A tryptophan, set in a helix beside a run of acidic loops, is the most distinctive residue of the site considered here. It belongs to the target, a plasmid pRiA4b Orf3-like domain-containing protein from Bacteroidota.

Target sequence: MDDIIQLKITLQWTKPPIWRRVLVDKRTTFVELHEIIQIVMGWEDYHLYEFNVKQRRIGDVNNEFDFSIDDELEDGSILTLGSVITNTKETFEYEYDFGDGWNHKILVEKFLPRDSSKKYPVCIDGKLNCPPEDCGGVGGFYRLLAILKDKKHPEHKEMLEWLGGSYDPEHFDKDQVNLELEEFSD

Starting minibinder, 66 residues: MTRARLERRHEASSRKVLNMPTSKLRELIADLEAGYDGTDSYYRKRYYMGQISVRQLIIERREAAQ

Modelled complex:
Amino acid sequence: MDDIIQLKITLQWTKPPIWRRVLVDKRTTFVELHEIIQIVMGWEDYHLYEFNVKQRRIGDVNNEFDFSIDDELEDGSILTLGSVITNTKETFEYEYDFGDGWNHKILVEKFLPRDSSKKYPVCIDGKLNCPPEDCGGVGGFYRLLAILKDKKHPEHKEMLEWLGGSYDPEHFDKDQVNLELEEFSD
Amino acid sequence: MTRARLERRHEASSRKVLNMPTSKLRELIADLEAGYDGTDSYYRKRYYMGQISVRQLIIERREAAQ
């Protein structure tokens, strides 16, 4: 039985692409997949999210913003990846932060047997740093990068301080990400 | 994610927004307003208004303190 799904998660509209590749158990719920994506992207889970899988909208039906208003939103705490995803080469969408509009394409690359020498979930590859939380979507991200490159920009110091002193757009530390993912494997 | 871990992340986010430069808050409000106008989803509209309101309040407090 091939219980492991290999997913490639690509943030849309950046150039070059920002992406992560993860191995997850098919029994992973969509809520858990959201949490995995937050960790591998380095985001803080401050905002609502939504998956769109075969035109089914899946998200957090228990959030304090919308207890009963959107009856077409399916409960991501119940639905598992294996109950919805059936084939390799399928893609589905994940939007995090409806204000910044961080849209991702998630590609189902492989189904694999479980490897007893590995912990799951695990991030096996990735490229580039995700944009900072609340930076204003793709457009805001590139405006931020331009400000950071220009030491004479009136907002340069203030934006740098807001980011905690530095931001490296090429940074990706797979070992650190996998240390954080160990919360799921235990 | 545990409830306690999620709560700590939300507290950190609140401090980050409170420290955001006013010019950036105005950019984000404009983007959120465009998002509000661009959807028919009541769920998404309520989210946008909440995000706008928080950021507007921060600006108002800063300008009142001048």
């Amino acid at each position: 039985m091939d219980d492991i799904i290999q997913l490639k998660i690509t943030l849309q509209w950046t150039k070059p692409p920002i992406w992560r590749r993860v191995l997850v158990d098919k029994r992973t719920t969509f809520v858990e997949l959201h949490e995995i994506i937050q960790i591998v992207m380095g985001w803080e889970d401050y905002h609502l999210y939504e998956f769109n899988v075969k035109q089914r909208r899946i998200g957090d039906v228990n959030n304090e913003f919308d207890f009963s208003i959107d009856d077409e939103l399916e409960d991501g705490s119940i639905l598992t990846l294996g109950s919805v995803i059936t084939n390799t080469k399928e893609t589905f969408e994940y939007e995090y932060d409806f204000g910044d509009g961080w849209n991702h394409k998630i590609l189902v690359e492989k189904f694999l047997p479980r490897d007893s020498s590995k912990k799951y979930p695990v991030c096996i590859d990735g490229k580039l740093n995700c944009p900072p939380e609340d930076c204003g979507g793709v457009g805001g991200f590139y405006r931020l990068l331009a400000i950071l490159k220009d030491k004479k920009h009136p907002e340069h110091k203030e934006m740098l301080e807001w980011l905690g002193g530095s931001y490296d757009p090429e940074h990706f530390d797979k070992d650190q990400v996998n240390l954080e993912l160990e919360e799921f494997s235990d | 994610m545990t409830r306690a871990r999620l709560e700590r992340r939300h507290e950190a986010s609140s401090r980050k927004v409170l420290n955001m430069p006013t010019s950036k808050l105005r950019e984000l409000i404009a983007d959120l307003e465009a998002g509000y106008d661009g959807t028919d989803s009541y769920y998404r509209k309520r989210y946008y208004m909440g995000q706008i309101s928080v950021r507007q309040l921060i600006i108002e407090r800063r300008e009142a303190a001048q």

That tryptophan is Trp162. Nothing here comes from experiment: structures and binding effects alike are computational predictions. Each design is compared with the template, meaning the best variant so far, beginning with the starting sequence.

Problem: What does editing serine 41 to threonine, in a binder loop, do?

Solution: Computed binding is essentially unchanged. Neither version can be placed reliably on the target, so there are no contacts to interpret. The starting sequence remains the template.

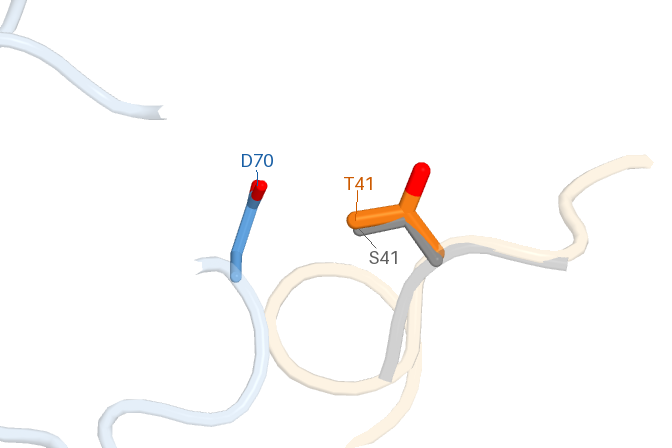
Serine 41 to threonine is shown with target Asp70, with the old side chain gray, the new one orange and the target blue. Here and below, any dashes link polar atoms that lie close in one sampled model; the text follows the consensus of the predictions, so the two can differ.

Problem: How does the binder fare with leucine 32 to valine in helix 3 and tyrosine 48 to aspartate in helix 4?

Solution: It is about level with the template by the score. Val32 makes no lasting contact with the target, and Asp48 only grazes target Phe98 and Gly99. Neither edit is kept.

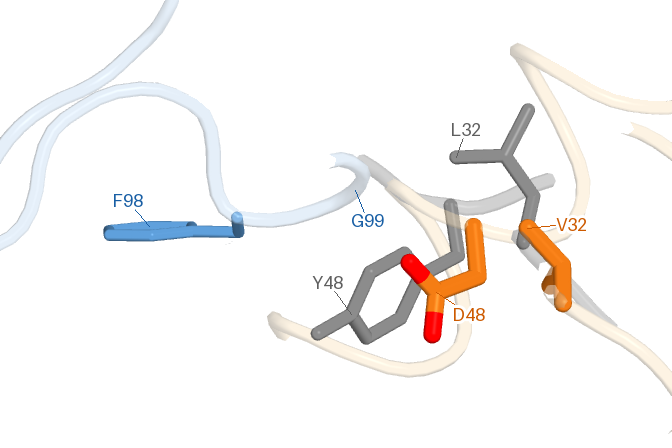
Tyrosine 48 to aspartate and leucine 32 to valine appear with target Phe98 and Gly99.

Problem: What follows from leucine 6 to asparagine in binder helix 1, together with arginine 44 to tyrosine in helix 4?

Solution: The design underperforms in silico. With no dependable binding arrangement before or after, contacts cannot explain the decline, and neither edit can be blamed alone. Both are dropped.

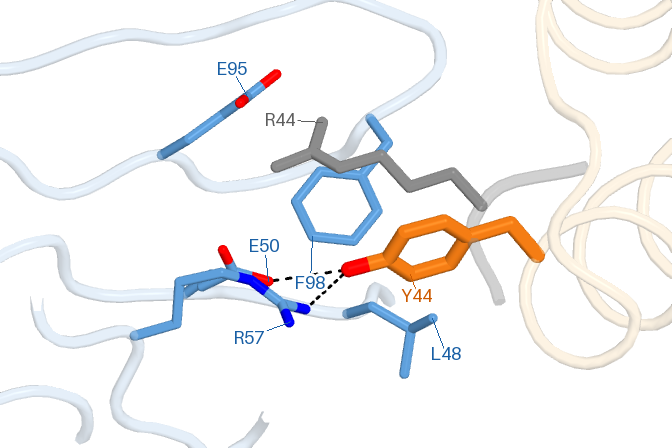
Arginine 44 to tyrosine is shown among target Leu48, Glu50, Arg57, Glu95 and Phe98.

Problem: What happens with lysine 24 to methionine in binder helix 3 and tyrosine 43 to arginine in helix 4?

Solution: Computed binding goes up, and the binder now takes a defined position. Met24 rests against target Cys135, Met159 and Trp162, a largely nonpolar group suited to an uncharged, flexible side chain. Arg43 forms salt bridges with target Glu50 and Asp66 and lies against Ser68 and Phe98, although the target's Arg57 puts a like charge nearby. Both edits plausibly match their surroundings, but this design does not separate their effects. It becomes the template.

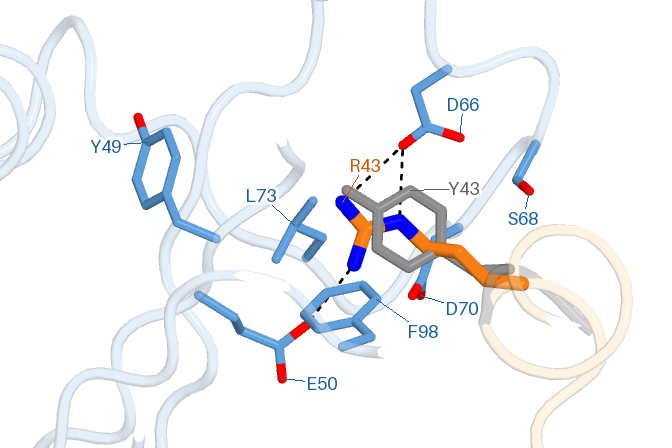
Tyrosine 43 to arginine is shown with target residues including Glu50, Asp66, Ser68 and Phe98.

Problem: What is the effect of proline 21 to methionine, in the loop before binder helix 3?

Solution: The edit is computed to be neutral. Pro21 touches target Glu158 and Trp162, whereas Met21 touches Glu155, Glu158 and Met159. Elsewhere, gains such as a salt bridge from binder Arg44 to target Glu50 accompany the loss of contact between binder Met24 and target Cys135. The exchange seems roughly even, and proline stays.

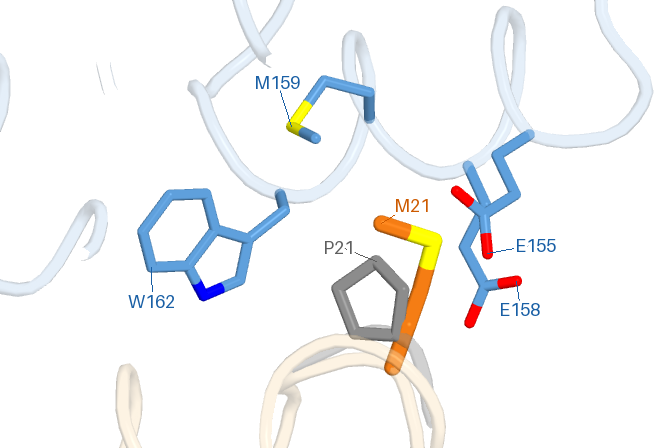
Proline 21 to methionine appears beside target Glu155, Glu158, Met159 and Trp162.

Problem: How does lysine 16 to arginine, in binder helix 2, compare?

Solution: The two perform alike in silico. Each residue lies against target Trp162 and hydrogen bonds to it through the backbone, a bond that needs no particular side chain. Arginine also reaches target Glu133 and Asp134, with no evident benefit. The template keeps lysine.

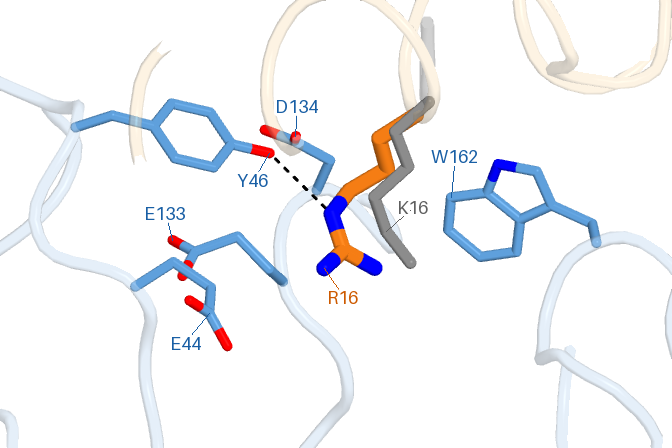
Lysine 16 to arginine is shown with target Glu44, Tyr46, Glu133, Asp134 and Trp162.

Problem: What does proline 21 to glutamate do in the binder loop?

Solution: Computed binding goes down sharply. Proline's contacts with target Glu158 and Trp162 give way to a complex that cannot be modelled with confidence. A likely reason is repulsion, since the edit brings a negative charge toward target Glu155 and Glu158. It is discarded.

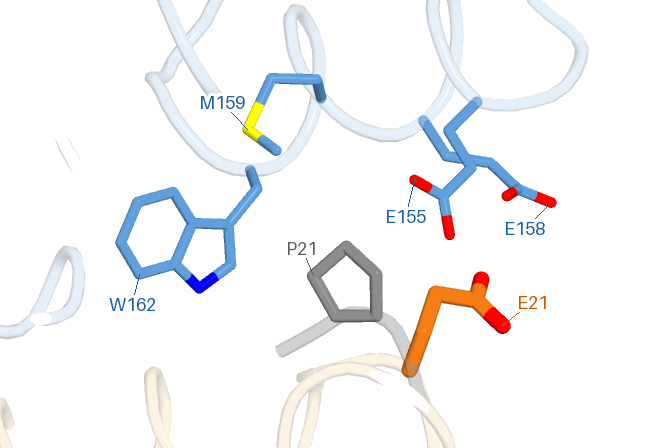
Proline 21 to glutamate appears with target Glu155, Glu158, Met159 and Trp162.

Problem: What comes of arginine 15 to proline, in binder helix 2?

Solution: This design is far superior by the score. Arg15 has no stable partner on the target, while Pro15 sits against target Tyr46. Proline rings pair well with aromatic ones, and at the start of a helix proline can steady the backbone.

That may explain why binder helix 1 now engages: Arg8 forms a salt bridge with target Glu64, and Arg9 and Ala12 meet target Phe65. Some contacts disappear, including the hydrogen bond from binder Tyr47 to target Asp97. Pro15 is carried forward.

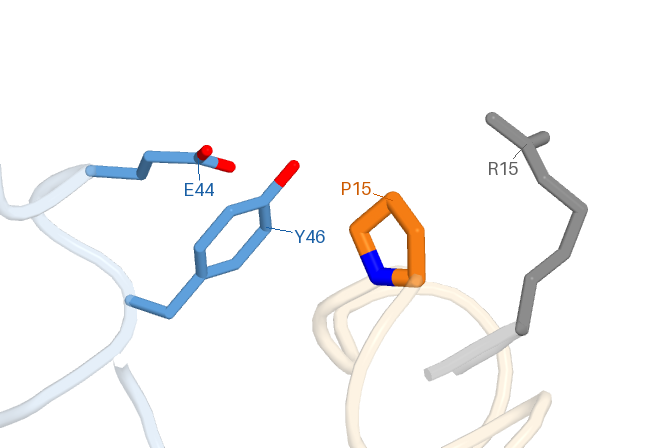
Arginine 15 to proline is shown beside target Glu44 and Tyr46.

Problem: How does glutamate 27 to alanine, in binder helix 3, affect the design?

Solution: It is computed to be strongly unfavorable. Glu27 lies along target Arg143 and forms a salt bridge with it, while the short, uncharged alanine hardly reaches it. Losing that charge pair is the probable cause, and glutamate is retained.

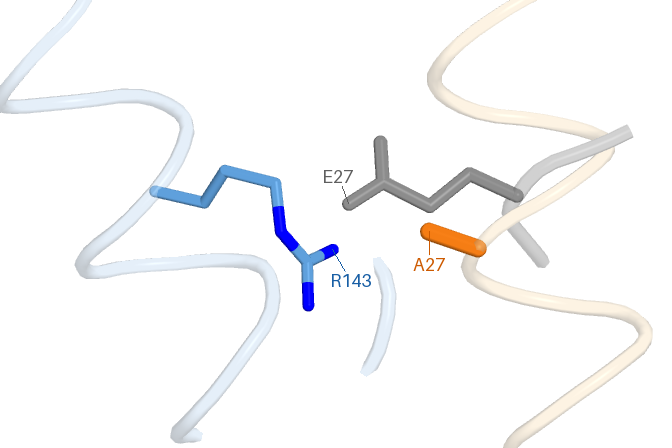
Glutamate 27 to alanine is shown with target Arg143.

Problem: What happens on editing arginine 8 to methionine in binder helix 1?

Solution: The design underperforms by a wide margin in silico. The salt bridge to target Glu64 vanishes, and Met8 finds no consistent contact. The binder also shifts: its Ala12 leaves target Phe65, while its Tyr47 and Tyr48 gain contacts with target His47, Asp97 and Phe98. Arginine may help orient helix 1 toward this acidic loop, and it stays in the template.

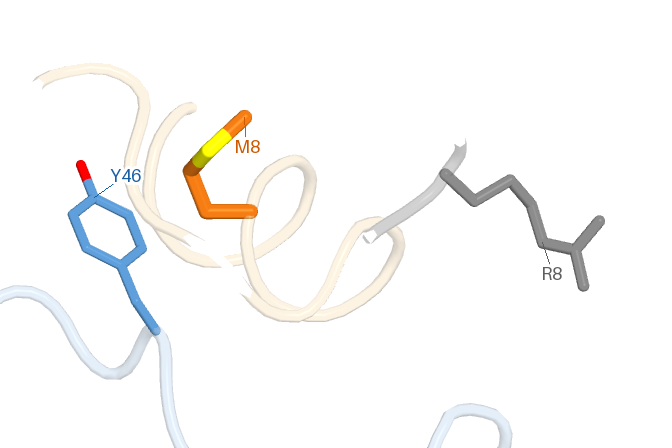
Arginine 8 to methionine is shown with target Tyr46, with the old binder laid onto the new pose.

Problem: And what of the next binder position, with arginine 9 to leucine?

Solution: Leucine outperforms arginine in silico. Both lie against target Phe65, but a branched hydrocarbon is plausibly the better partner for that nonpolar ring. The gain comes even though binder Arg8 loses its salt bridge to target Glu64, so that bridge alone may not account for the value of Arg8. Leu9 joins the template.

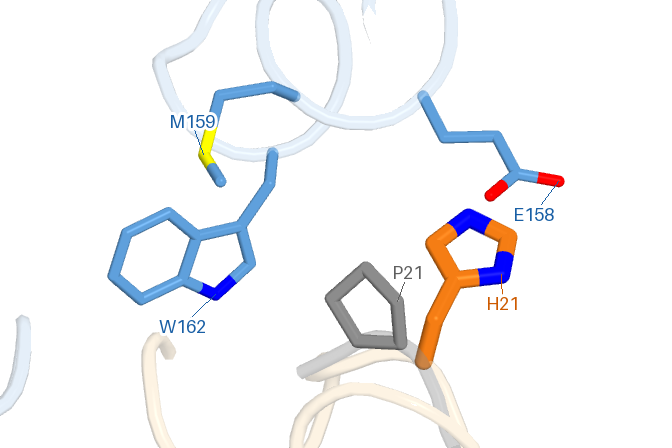
Arginine 9 to leucine is shown against target Phe65.

Problem: What does proline 21 to histidine do in the binder loop, taking the template as it stands before Leu9 joins it?

Solution: The design is inferior by the score. In that template Pro21 touches target Glu158, Met159 and Trp162, and histidine keeps only Glu158. Since methionine is tolerated here while histidine and glutamate are not, the position appears to prefer a nonpolar side chain. Histidine is not kept.

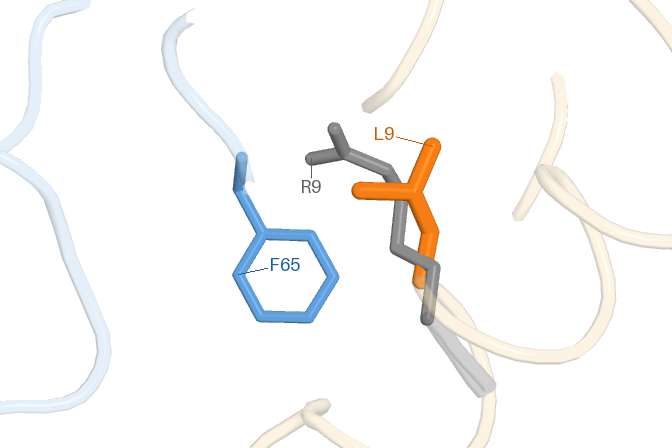
Arginine 9 to leucine is shown with target Phe65.

Problem: How does arginine 43 to tyrosine, in binder helix 4, fare on the template carrying Leu9?

Solution: Computed binding goes down. Tyrosine rests against target Leu48, Asp66 and Phe98 but cannot replace arginine's salt bridges to Glu50 and Asp66. Among other rearrangements, binder Met20 loses target Trp162. This edit isolates position 43 and suggests that positive charge is worth more here than aromatic bulk, despite the nearby target Arg57. Arg43 remains.

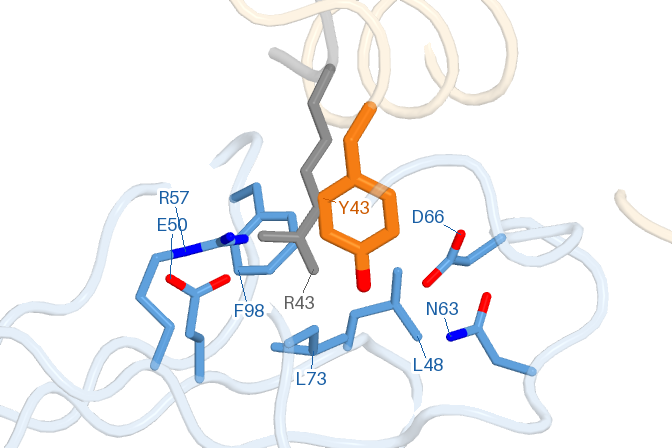
Arginine 43 to tyrosine appears with target residues including Leu48, Glu50, Arg57, Asp66 and Phe98.

Problem: What results from methionine 24 to tryptophan with leucine 28 to glutamine, both in binder helix 3?

Solution: The pair is computed to be favorable. Trp24 keeps methionine's contact with target Met159, trades Cys135 and Trp162 for Arg143, Leu144 and Ile147, and hydrogen bonds to Glu155. Its indole offers both a broad nonpolar face and a hydrogen bond donor. Gln28 replaces leucine's contact with target Gly136 by a hydrogen bond to the backbone of Asp134.

These gains seem to outweigh the losses, which include the salt bridge from binder Asp31 to target Arg143. The credit cannot be divided, and both edits enter the template.

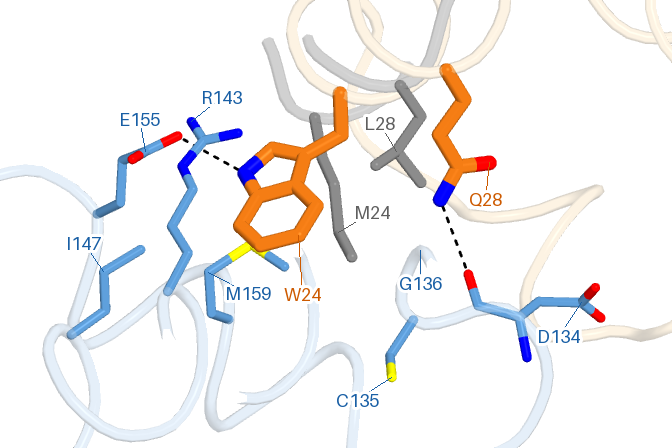
Methionine 24 to tryptophan and leucine 28 to glutamine are shown with target residues including Asp134, Arg143, Ile147, Glu155 and Met159.

Problem: What is the effect of glutamate 27 to aspartate in binder helix 3?

Solution: Computed binding holds steady. The shorter acid still forms the salt bridge with target Arg143. Read alongside the alanine variant, this suggests that charge matters more than exact length. The template keeps Glu27.

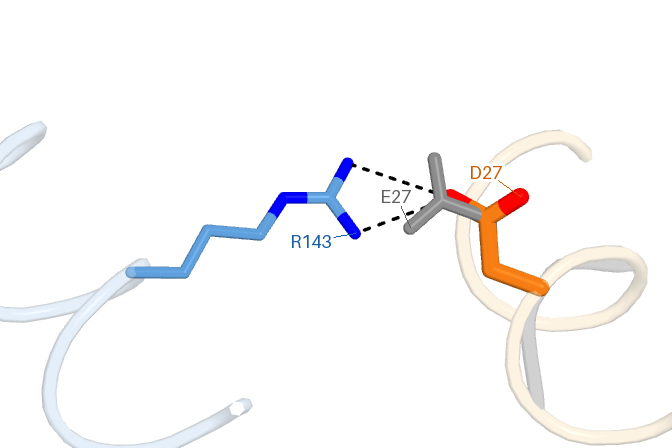
Glutamate 27 to aspartate is shown with target Arg143.

Problem: How does the binder respond to valine 17 to glutamate in helix 2, combined with arginine 43 to alanine in helix 4?

Solution: By the score, the result is inferior. Glu17 touches target Asp134 as valine does, but now sets one negative charge beside another. Ala43 gives up the salt bridges to target Glu50 and Asp66 and only brushes Ser68. Either edit could contribute, and neither is kept.

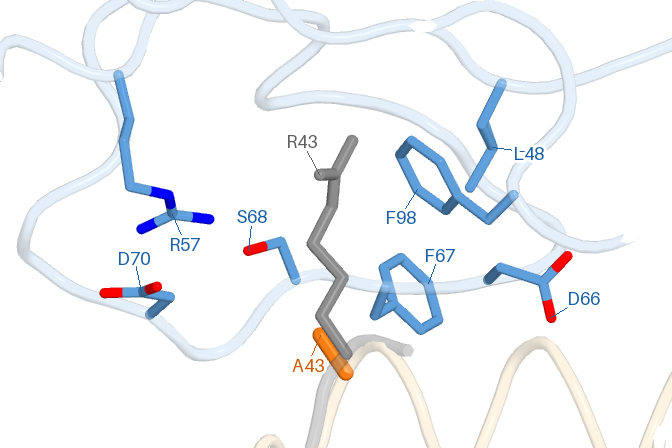
Arginine 43 to alanine appears with target residues including Arg57, Asp66, Ser68, Asp70 and Phe98.

The best design overall carries Leu9, Pro15, Trp24, Gln28 and Arg43. It far outperforms the starting sequence in silico, and its interface is predicted with confidence.

Its sequence: MTRARLERLHEASSPKVLNMPTSWLREQIADLEAGYDGTDSYRRKRYYMGQISVRQLIIERREAAQ

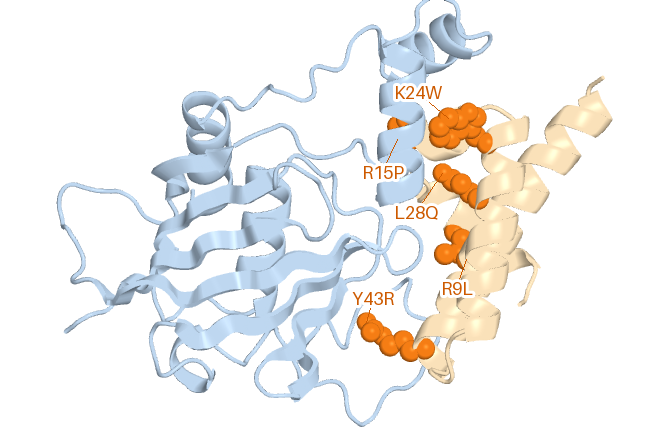
The whole final complex shows the target in pale blue and the binder in pale orange, with side chains that differ from the start as orange spheres.

The predictions favor a binder that covers the target's nonpolar side chains with its own: Leu9 on target Phe65 and Phe67, Pro15 on target Tyr46, and proline or methionine at position 21 beside target Met159. They also favor Trp24, against target Leu144, Ile147 and Met159, together with Gln28 at the backbone of target Asp134. In the final model, binder Lys16 and Met20 cover target Trp162, and binder Arg44, Tyr47 and Tyr48 gather around target Phe98, though their individual contributions are not established.

Around these patches, the predictions favor complementary charges: arginine at binder position 43 for target Glu50 and Asp66, arginine at 8 near target Glu64, and either acid at 27 for target Arg143. They disfavor the uncharged replacements tried at those positions, and glutamate or histidine at 21. An acid at binder position 17, next to target Asp134, is also suspect, although it is never tested alone.